Interviewer: Which surface does this small helical binder cover on SdhE, the FAD assembly factor from Acetobacter?

Target: MQDNFTASSPSSSSSASGVAEDNLAARRRRLKFRANHRGTFETDILIGGFVEANADTMTAEELTDMENILEMPDPELTDWLFGRLPLPEEKATPMLRRMVEDSRIRRGG

Starting binder: PPPPPGSRRYRRYRKRELRDALRRLEEFARILEEQVRRNDSPYLRNILRRFYRAIRKVRRELRELDQ

Backbone model:
């Protein structure tokens, strides 16, 4: 029974990197707030829903990517998320591709 | 520009804004219902539930403004 599933919480309680972890936690909380306060019901739900589901597992680089995505116009974001328009290659980042893939029906296979 | 809060013009403006939002919410919910049917997931179901909650809230606010 020693090969059981272990959560990461016991190793994260040490004081070795508490300040850096607090900074990431603050970034994640601010990101969730920004994503949930876009100004329309549909953008709060779509963008807020993705961030709520994913922010706690984003790396610092992924958080930066997502923070930049939140600067994009919401009408374009919603069109991509619902699959009304294809995601342009020149605007695609790794996080934006993931966001679009999670939110819409697979098209053409 | 929106009229001052509490005016009769603000009520008309707010009702129009909420009706427009309701039409968009209902459209997105129909699209999302189809997405859930084709590719069901707990994530998509949670998003759809949030759309239903928002629709209920907007309908309630419209009823309050009509009184």
């Amino acid at each position: 029974m020693q090969d059981n599933f272990t959560a990461s919480s016991p190793s994260s309680s040490s004081s070795a990197s508490g300040v850096a972890e607090d900074n990431l936690a603050a970034r994640r909380r601010r990101l969730k707030f920004r994503a949930n306060h876009r100004g329309t019901f549909e953008t709060d739900i779509l963008i807020g829903g993705f961030v709520e589901a994913n922010a706690d597992t984003m790396t610092a680089e992924e958080l930066t990517d997502m923070e930049n995505i939140l600067e994009m116009p919401d009408p374009e974001l919603t069109d991509w998320l619902f699959g009304r328009l294809p995601l342009p290659e020149e605007k695609a980042t790794p996080m934006l591709r993931r966001m679009v893939e999670d939110s819409r029906i697979r098209r053409g296979g | 520009p929106p009229p001052p809060p509490g005016s009769r013009r603000y009520r008309r403006y707010r009702k129009r804004e909420l009706r427009d939002a309701l039409r968009r919410l209902e459209e997105f919910a129909r699209i999302l219902e189809e997405q859930v049917r084709r590719n069901d997931s707990p994530y998509l179901r949670n998003i759809l539930r949030r759309f239903y909650r928002a629709i209920r809230k907007v309908r309630r606010e419209l009823r309050e403004l009509d009184q």

Designer: A mostly helical patch, where the target's Phe41, Ile45, Leu46, Phe50 and Phe82 lie among charged residues such as Glu42 and Asp102, with a loop carrying Arg104 and Ile105 at one side. Two binder helices lie across it. Every structure and binding effect here is a computer prediction, with nothing measured.

Interviewer: What does p.Ile31Leu do in the binder's first helix?

Designer: Predicted binding is essentially unchanged, so the start remains the working design. Isoleucine rests against target Phe82, whereas leucine only grazes target Ile105.

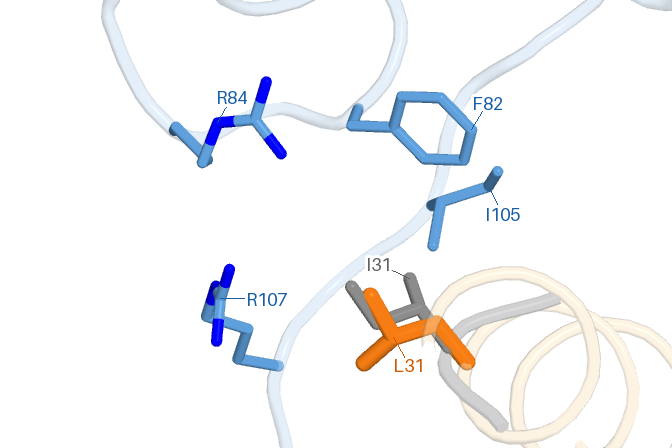
p.Ile31Leu near target Phe82 and Ile105, with the old side chain gray, the new one orange and target residues blue. Only one of the repeated predictions is pictured each time, with dashes for its possible hydrogen bonds; only those that persist from model to model count as bonds in the text.

Interviewer: And p.Ala54Trp, in the second helix?

Designer: Computed binding drops sharply. Alanine just reaches target Phe41 and Ile45, and with tryptophan the binder has no reliable placement. The large ring probably doesn't fit there.

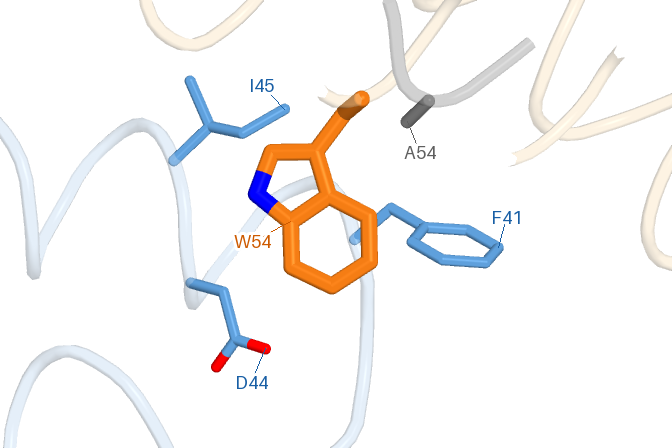
p.Ala54Trp beside target Phe41, Asp44 and Ile45.

Interviewer: How does p.Leu44Val fare?

Designer: The modelled interaction gets weaker. Leucine brushes target Asp102 and Ser103, while the shorter valine keeps no lasting contact. Binder Ala21, Arg24 and Tyr43 also lose some packing, suggesting a wider shift.

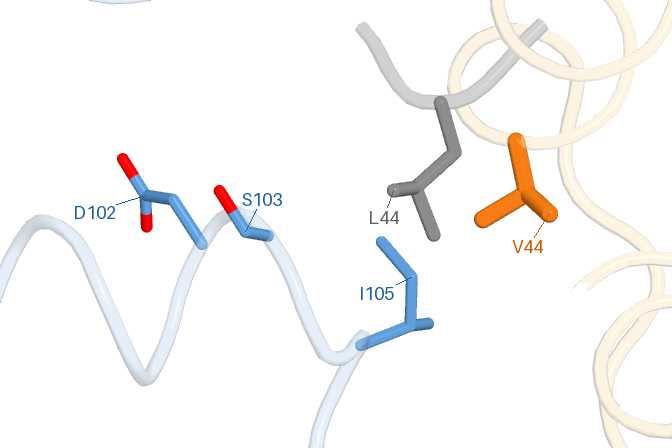
p.Leu44Val near target Asp102, Ser103 and Ile105.

Interviewer: What about p.Arg8Pro + p.Ile31Leu + p.Ala54Gln?

Designer: Predicted affinity increases, and this becomes the working design. Position 8 stays off the target. Leu31 trades target Phe82 for Ile105 and Arg107, and Gln54 settles against target Phe41 and Ile45, which alanine hardly reached. That extra coverage could help, but the gain can't be assigned to one mutation.

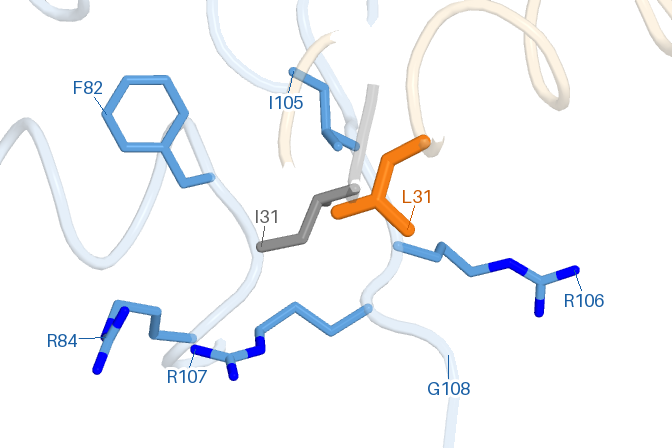
p.Ile31Leu with target Phe82, Ile105 and Arg107.

Interviewer: From there, p.Arg24Glu + p.Phe28Met + p.Arg50Leu?

Designer: The modelled interface deteriorates badly, with no dependable pose. Previously, Arg24 forms a salt bridge with target Glu42, Phe28 contacts target Glu42 and Phe82, and Arg50 hydrogen-bonds to target Asn36 while touching Ile45. Glu24 could repel Glu42, and leucine cannot make that hydrogen bond, though their effects aren't separable.

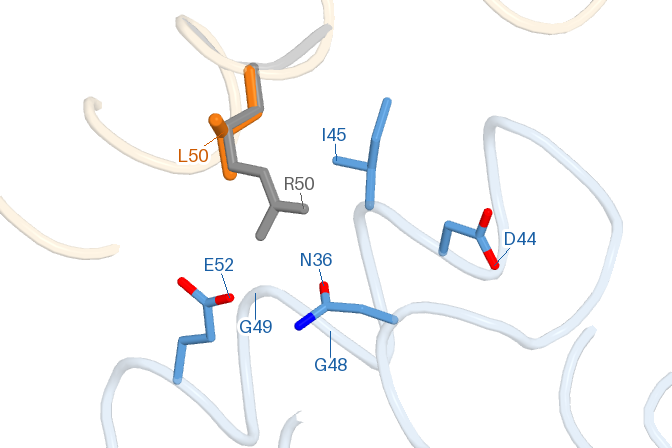
p.Arg50Leu overlaid on the working design's pose, near target Asn36, Asp44 and Ile45.

Interviewer: And p.Phe28Ile alone?

Designer: Computed binding goes up, so the working design takes Ile28. It meets the same target residues as phenylalanine, Glu42 and Phe82. A compact hydrophobic side chain may fit more comfortably, but the contacts don't reveal why.

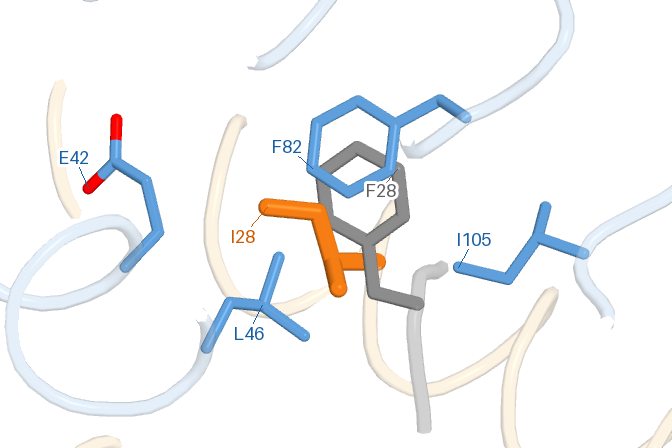
p.Phe28Ile among target Glu42, Leu46 and Phe82.

Interviewer: What follows from p.Leu25His + p.Leu31Tyr + p.Gln35Lys?

Designer: Predicted binding is much weaker, and the binder's position becomes uncertain. In the working design, Leu25 covers target Phe41 and Glu42, Leu31 meets target Ile105, and Gln35 hydrogen-bonds to the backbone of target Arg104. Replacing both leucines with polar rings might spoil the packing, and lysine brings positive charge near an arginine. Any of these could contribute.

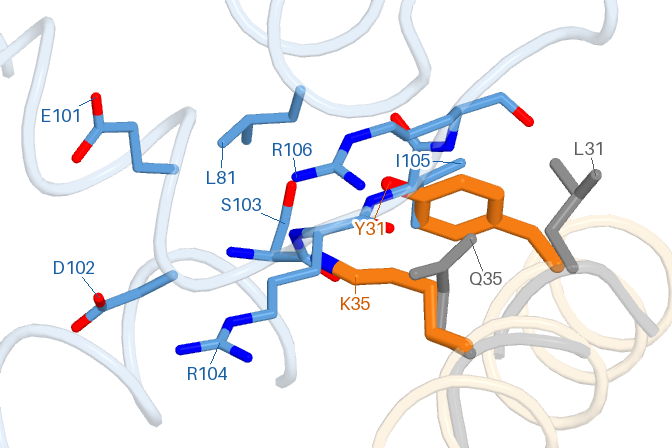
p.Leu31Tyr + p.Gln35Lys overlaid on the working design's pose, by target Arg104 and Ile105.

Interviewer: How about p.Leu31Met?

Designer: Predicted affinity holds about level, and Leu31 stays. Both side chains lie against target Ile105, so this position seems to accept several similarly sized hydrophobic residues.

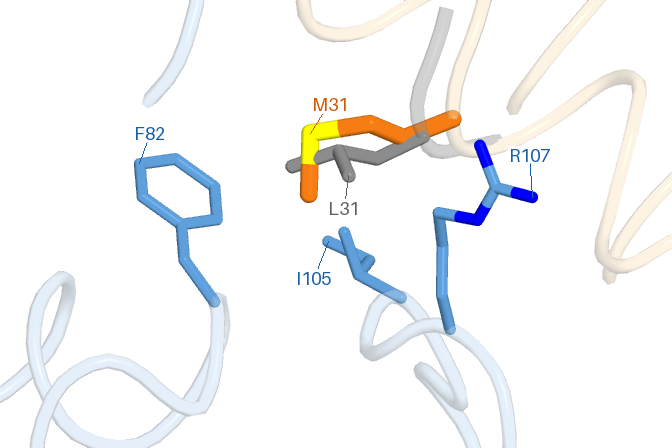
p.Leu31Met near target Phe82, Ile105 and Arg107.

Interviewer: And methionine a turn along, p.Gln35Met?

Designer: The modelled interaction gets far weaker. Methionine touches target Arg104 and Ile105, but cannot replace glutamine's hydrogen bond to the Arg104 backbone. Binder Tyr43 also slips off target Phe50. Hydrophobic contact apparently doesn't compensate for the amide.

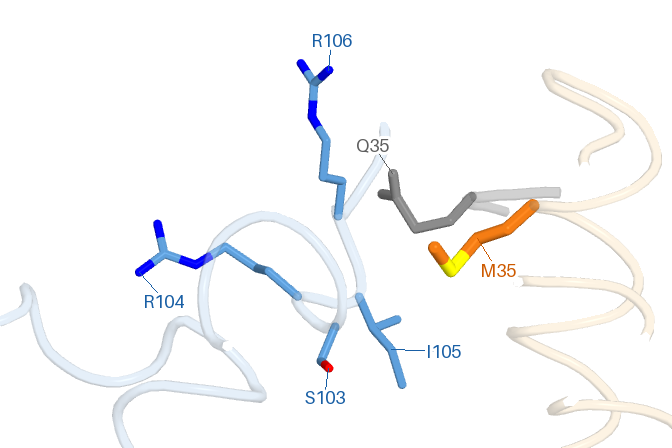
p.Gln35Met beside target Arg104 and Ile105.

Interviewer: What happens with p.Arg24His + p.Arg50Asp + p.Gln54Met?

Designer: Computed binding falls steeply, leaving no trustworthy pose. The mutations remove Arg24's salt bridge to target Glu42, Arg50's contact with target Ile45, and the glutamine covering target Phe41 and Ile45. Losing two arginines and adding an aspartate plausibly suits this acidic helix poorly, but no single cause is isolated.

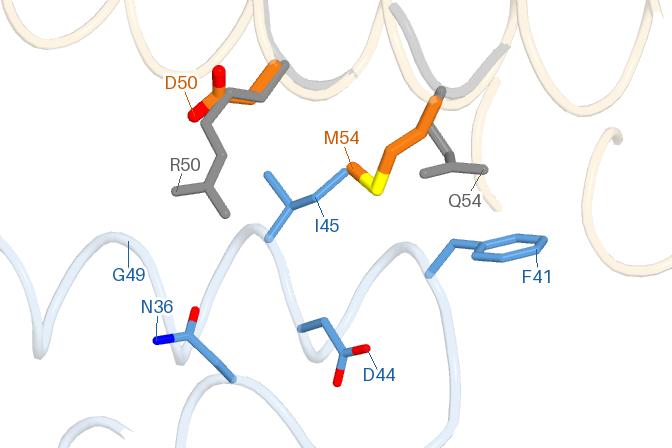
p.Arg50Asp + p.Gln54Met overlaid on the working design's pose, near target Phe41, Asp44 and Ile45.

Interviewer: What does p.Phe51Met give?

Designer: A large decrease in predicted affinity. Phenylalanine spans target Glu42, Ile45 and Leu46 in the middle of the patch, and with methionine the binder finds no convincing placement. A flexible chain probably cannot fill that space as the flat ring does.

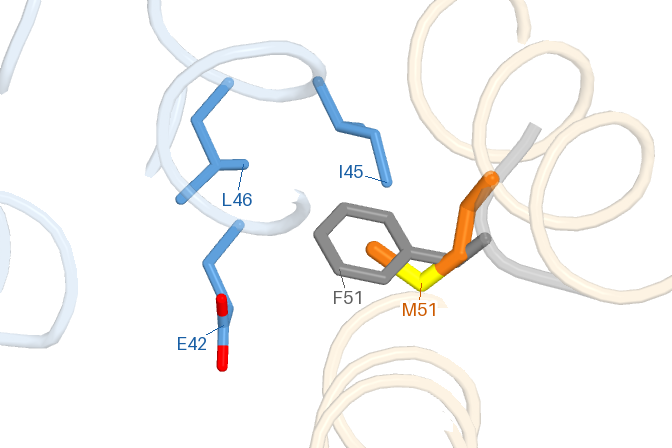
p.Phe51Met with target Glu42, Ile45 and Leu46.

Interviewer: And p.Gln35Trp?

Designer: The modelled interface deteriorates markedly. Tryptophan still leans on target Arg104, but the backbone hydrogen bond is gone. Binder Ile47 gains target Ile45, while Tyr43 loses target Asp102. As with methionine, the missing amide is a likely cause.

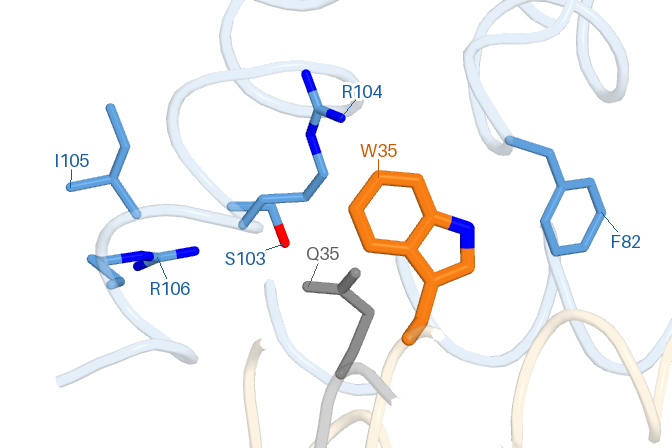
p.Gln35Trp near target Phe82, Arg104 and Ile105.

Interviewer: How does p.Leu32His turn out?

Designer: Predicted binding is far weaker. Both residues touch target Ile105, so the contacts alone don't explain it. Histidine's polar ring may be costly to bury where leucine offers only hydrocarbon.

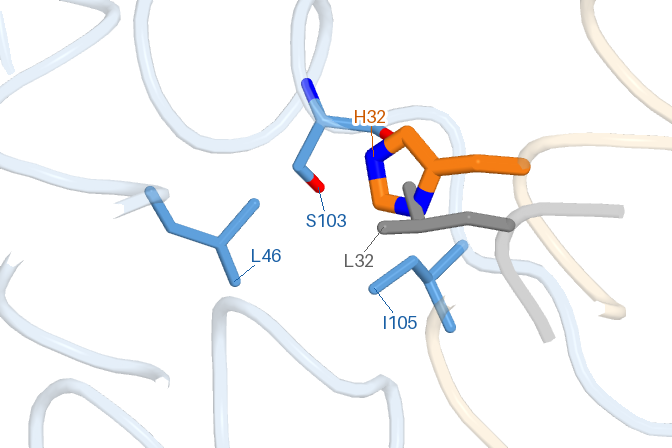
p.Leu32His beside target Leu46, Ser103 and Ile105.

Interviewer: What about a charge reversal, p.Arg53Glu?

Designer: Computed binding barely moves, and Arg53 is retained. Neither side chain makes a persistent target contact, which probably explains the tolerance.

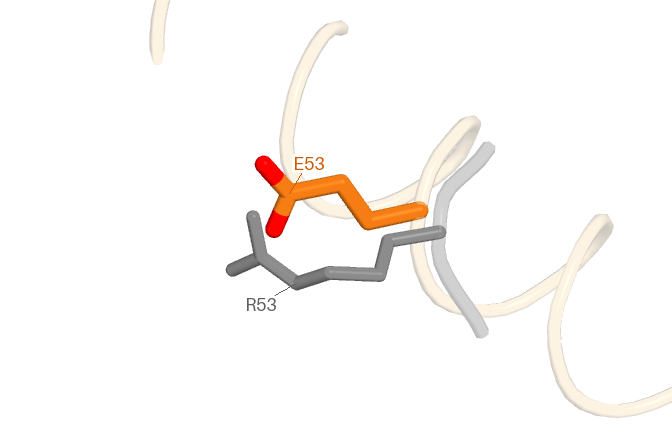
p.Arg53Glu, with no target residue close enough to draw.

Interviewer: And the opposite reversal, p.Glu27Lys?

Designer: The modelled interaction stays much the same, so Glu27 remains. Glutamate only skims target Arg107, and lysine has no regular partner. Binder Gln35 also loses its packing against target Arg104, at no evident cost.

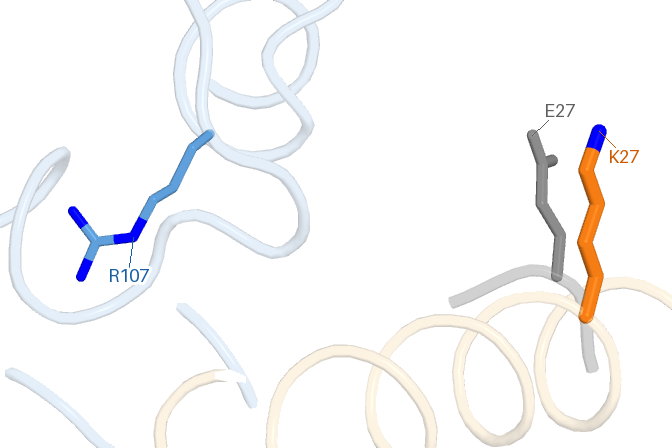
p.Glu27Lys near target Arg107.

Interviewer: What comes of p.Tyr43Glu + p.Ile47Tyr + p.Gln54Arg?

Designer: Predicted affinity decreases greatly, and no clear pose emerges. Beforehand, Tyr43 covers target Phe50, Ala53 and Asp102, Ile47 sits over target Gly49, and Gln54 meets target Phe41 and Ile45. Glutamate could repel Asp102, tyrosine could crowd the helix at Gly49, and arginine puts charge by hydrophobic residues. Their shares are unknown.

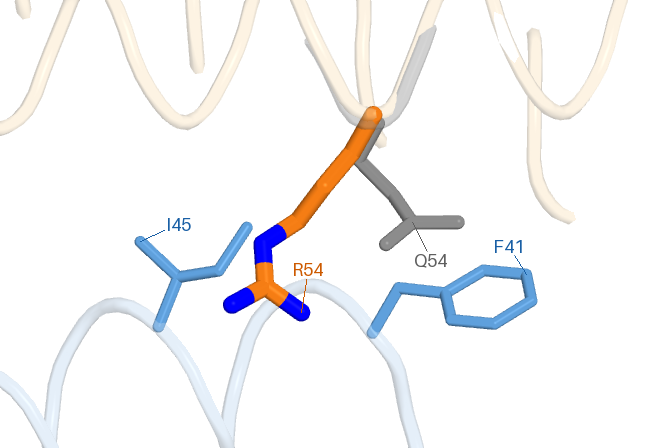
p.Gln54Arg overlaid on the working design's pose, beside target Phe41 and Ile45.

Interviewer: And p.Gln54Val?

Designer: Computed binding goes down, although valine keeps contact with target Phe41 and Ile45, and binder Glu34 gains a salt bridge to target Arg107. The contacts leave this unexplained. Valine's short, branched shape may suit the helix and this space less well than glutamine's.

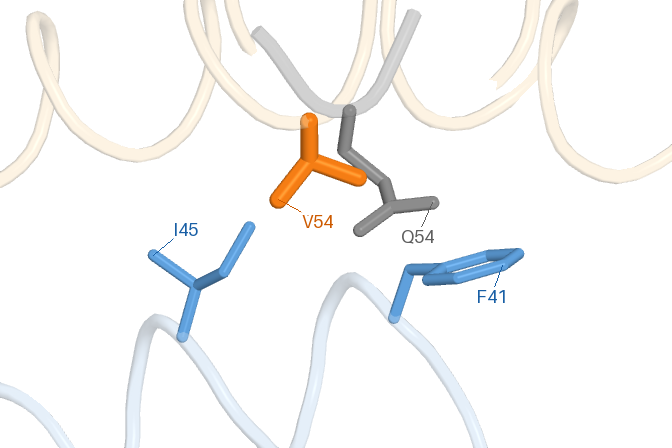
p.Gln54Val with target Phe41 and Ile45.

Interviewer: What does p.Asn39Thr do?

Designer: The modelled interface improves, and Thr39 joins the working design. Asparagine grazes target Arg104, while threonine has no consistent contact, so the benefit looks indirect. Binder Tyr43 gains a hydrogen bond to the backbone of target Phe50 and Leu44 settles onto target Ser103, though Gln35 stops packing against Arg104.

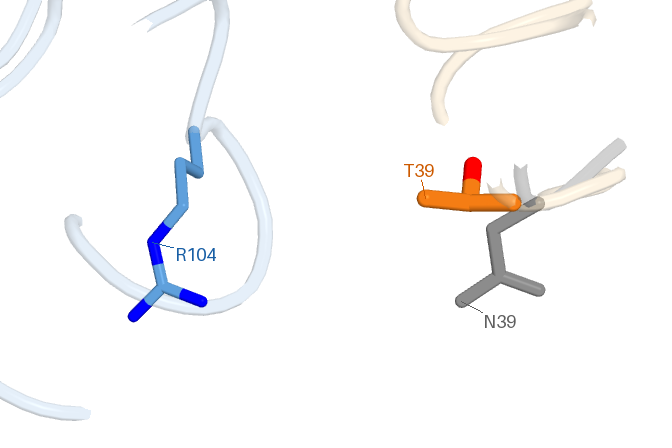
p.Asn39Thr near target Arg104.

Interviewer: And p.Ala21Phe + p.Leu25Ser + p.Phe51Trp?

Designer: Predicted binding weakens drastically, with no credible pose. Ala21 and Leu25 had covered target Phe41, and Phe51 had covered target Glu42, Ile45 and Leu46. Two larger rings may clash while serine leaves a gap, but the three can't be judged individually.

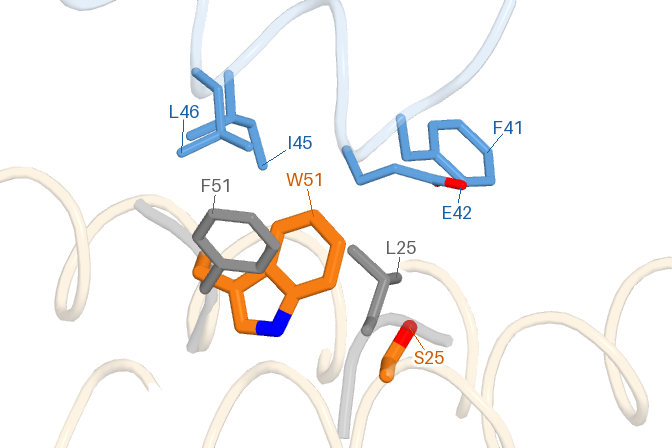
p.Phe51Trp + p.Leu25Ser overlaid on the working design's pose, by target Phe41, Glu42, Ile45 and Leu46.

Interviewer: Which design comes out best overall?

Designer: The one carrying p.Arg8Pro + p.Phe28Ile + p.Ile31Leu + p.Asn39Thr + p.Ala54Gln. Its predicted binding is far stronger than the start's, and its interface is modelled with confidence.

Final binder: PPPPPGSPRYRRYRKRELRDALRRLEEIARLLEEQVRRTDSPYLRNILRRFYRQIRKVRRELRELDQ

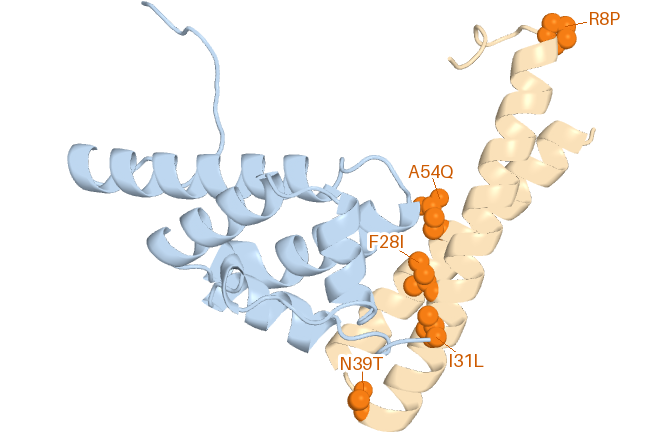
The final complex, with the target pale blue, the binder pale orange and side chains differing from the start as orange spheres.

Interviewer: So what does this target want from a binder?

Designer: The predictions favor closely fitted hydrophobic packing with a few polar partners. Binder Phe51 covers target Glu42, Ile45 and Leu46, while Leu18, Ala21, Leu25 and Val58 gather around target Phe41. Position 54, over Phe41 and Ile45, does better with glutamine than valine. Position 28 prefers isoleucine to phenylalanine against target Phe82. Target Ile105 suits leucine at 32 and leucine or methionine at 31, and Leu44 reaches target Ser103.

Among polar residues, they favor Gln35 by the target's loop, although its backbone hydrogen bond isn't evident in the final model, and Thr39, apparently indirectly. Arg24 pairs with target Glu42, Arg50 lies on target Ile45 and Tyr43 bonds to the target's Phe50 backbone, but these are only changed in combinations, so their individual worth is less certain.

They disfavor tryptophan at 54, methionine at 51, histidine at 32, valine at 44, and methionine or tryptophan at 35. Charge reversals at the peripheral positions 27 and 53 make little predicted difference.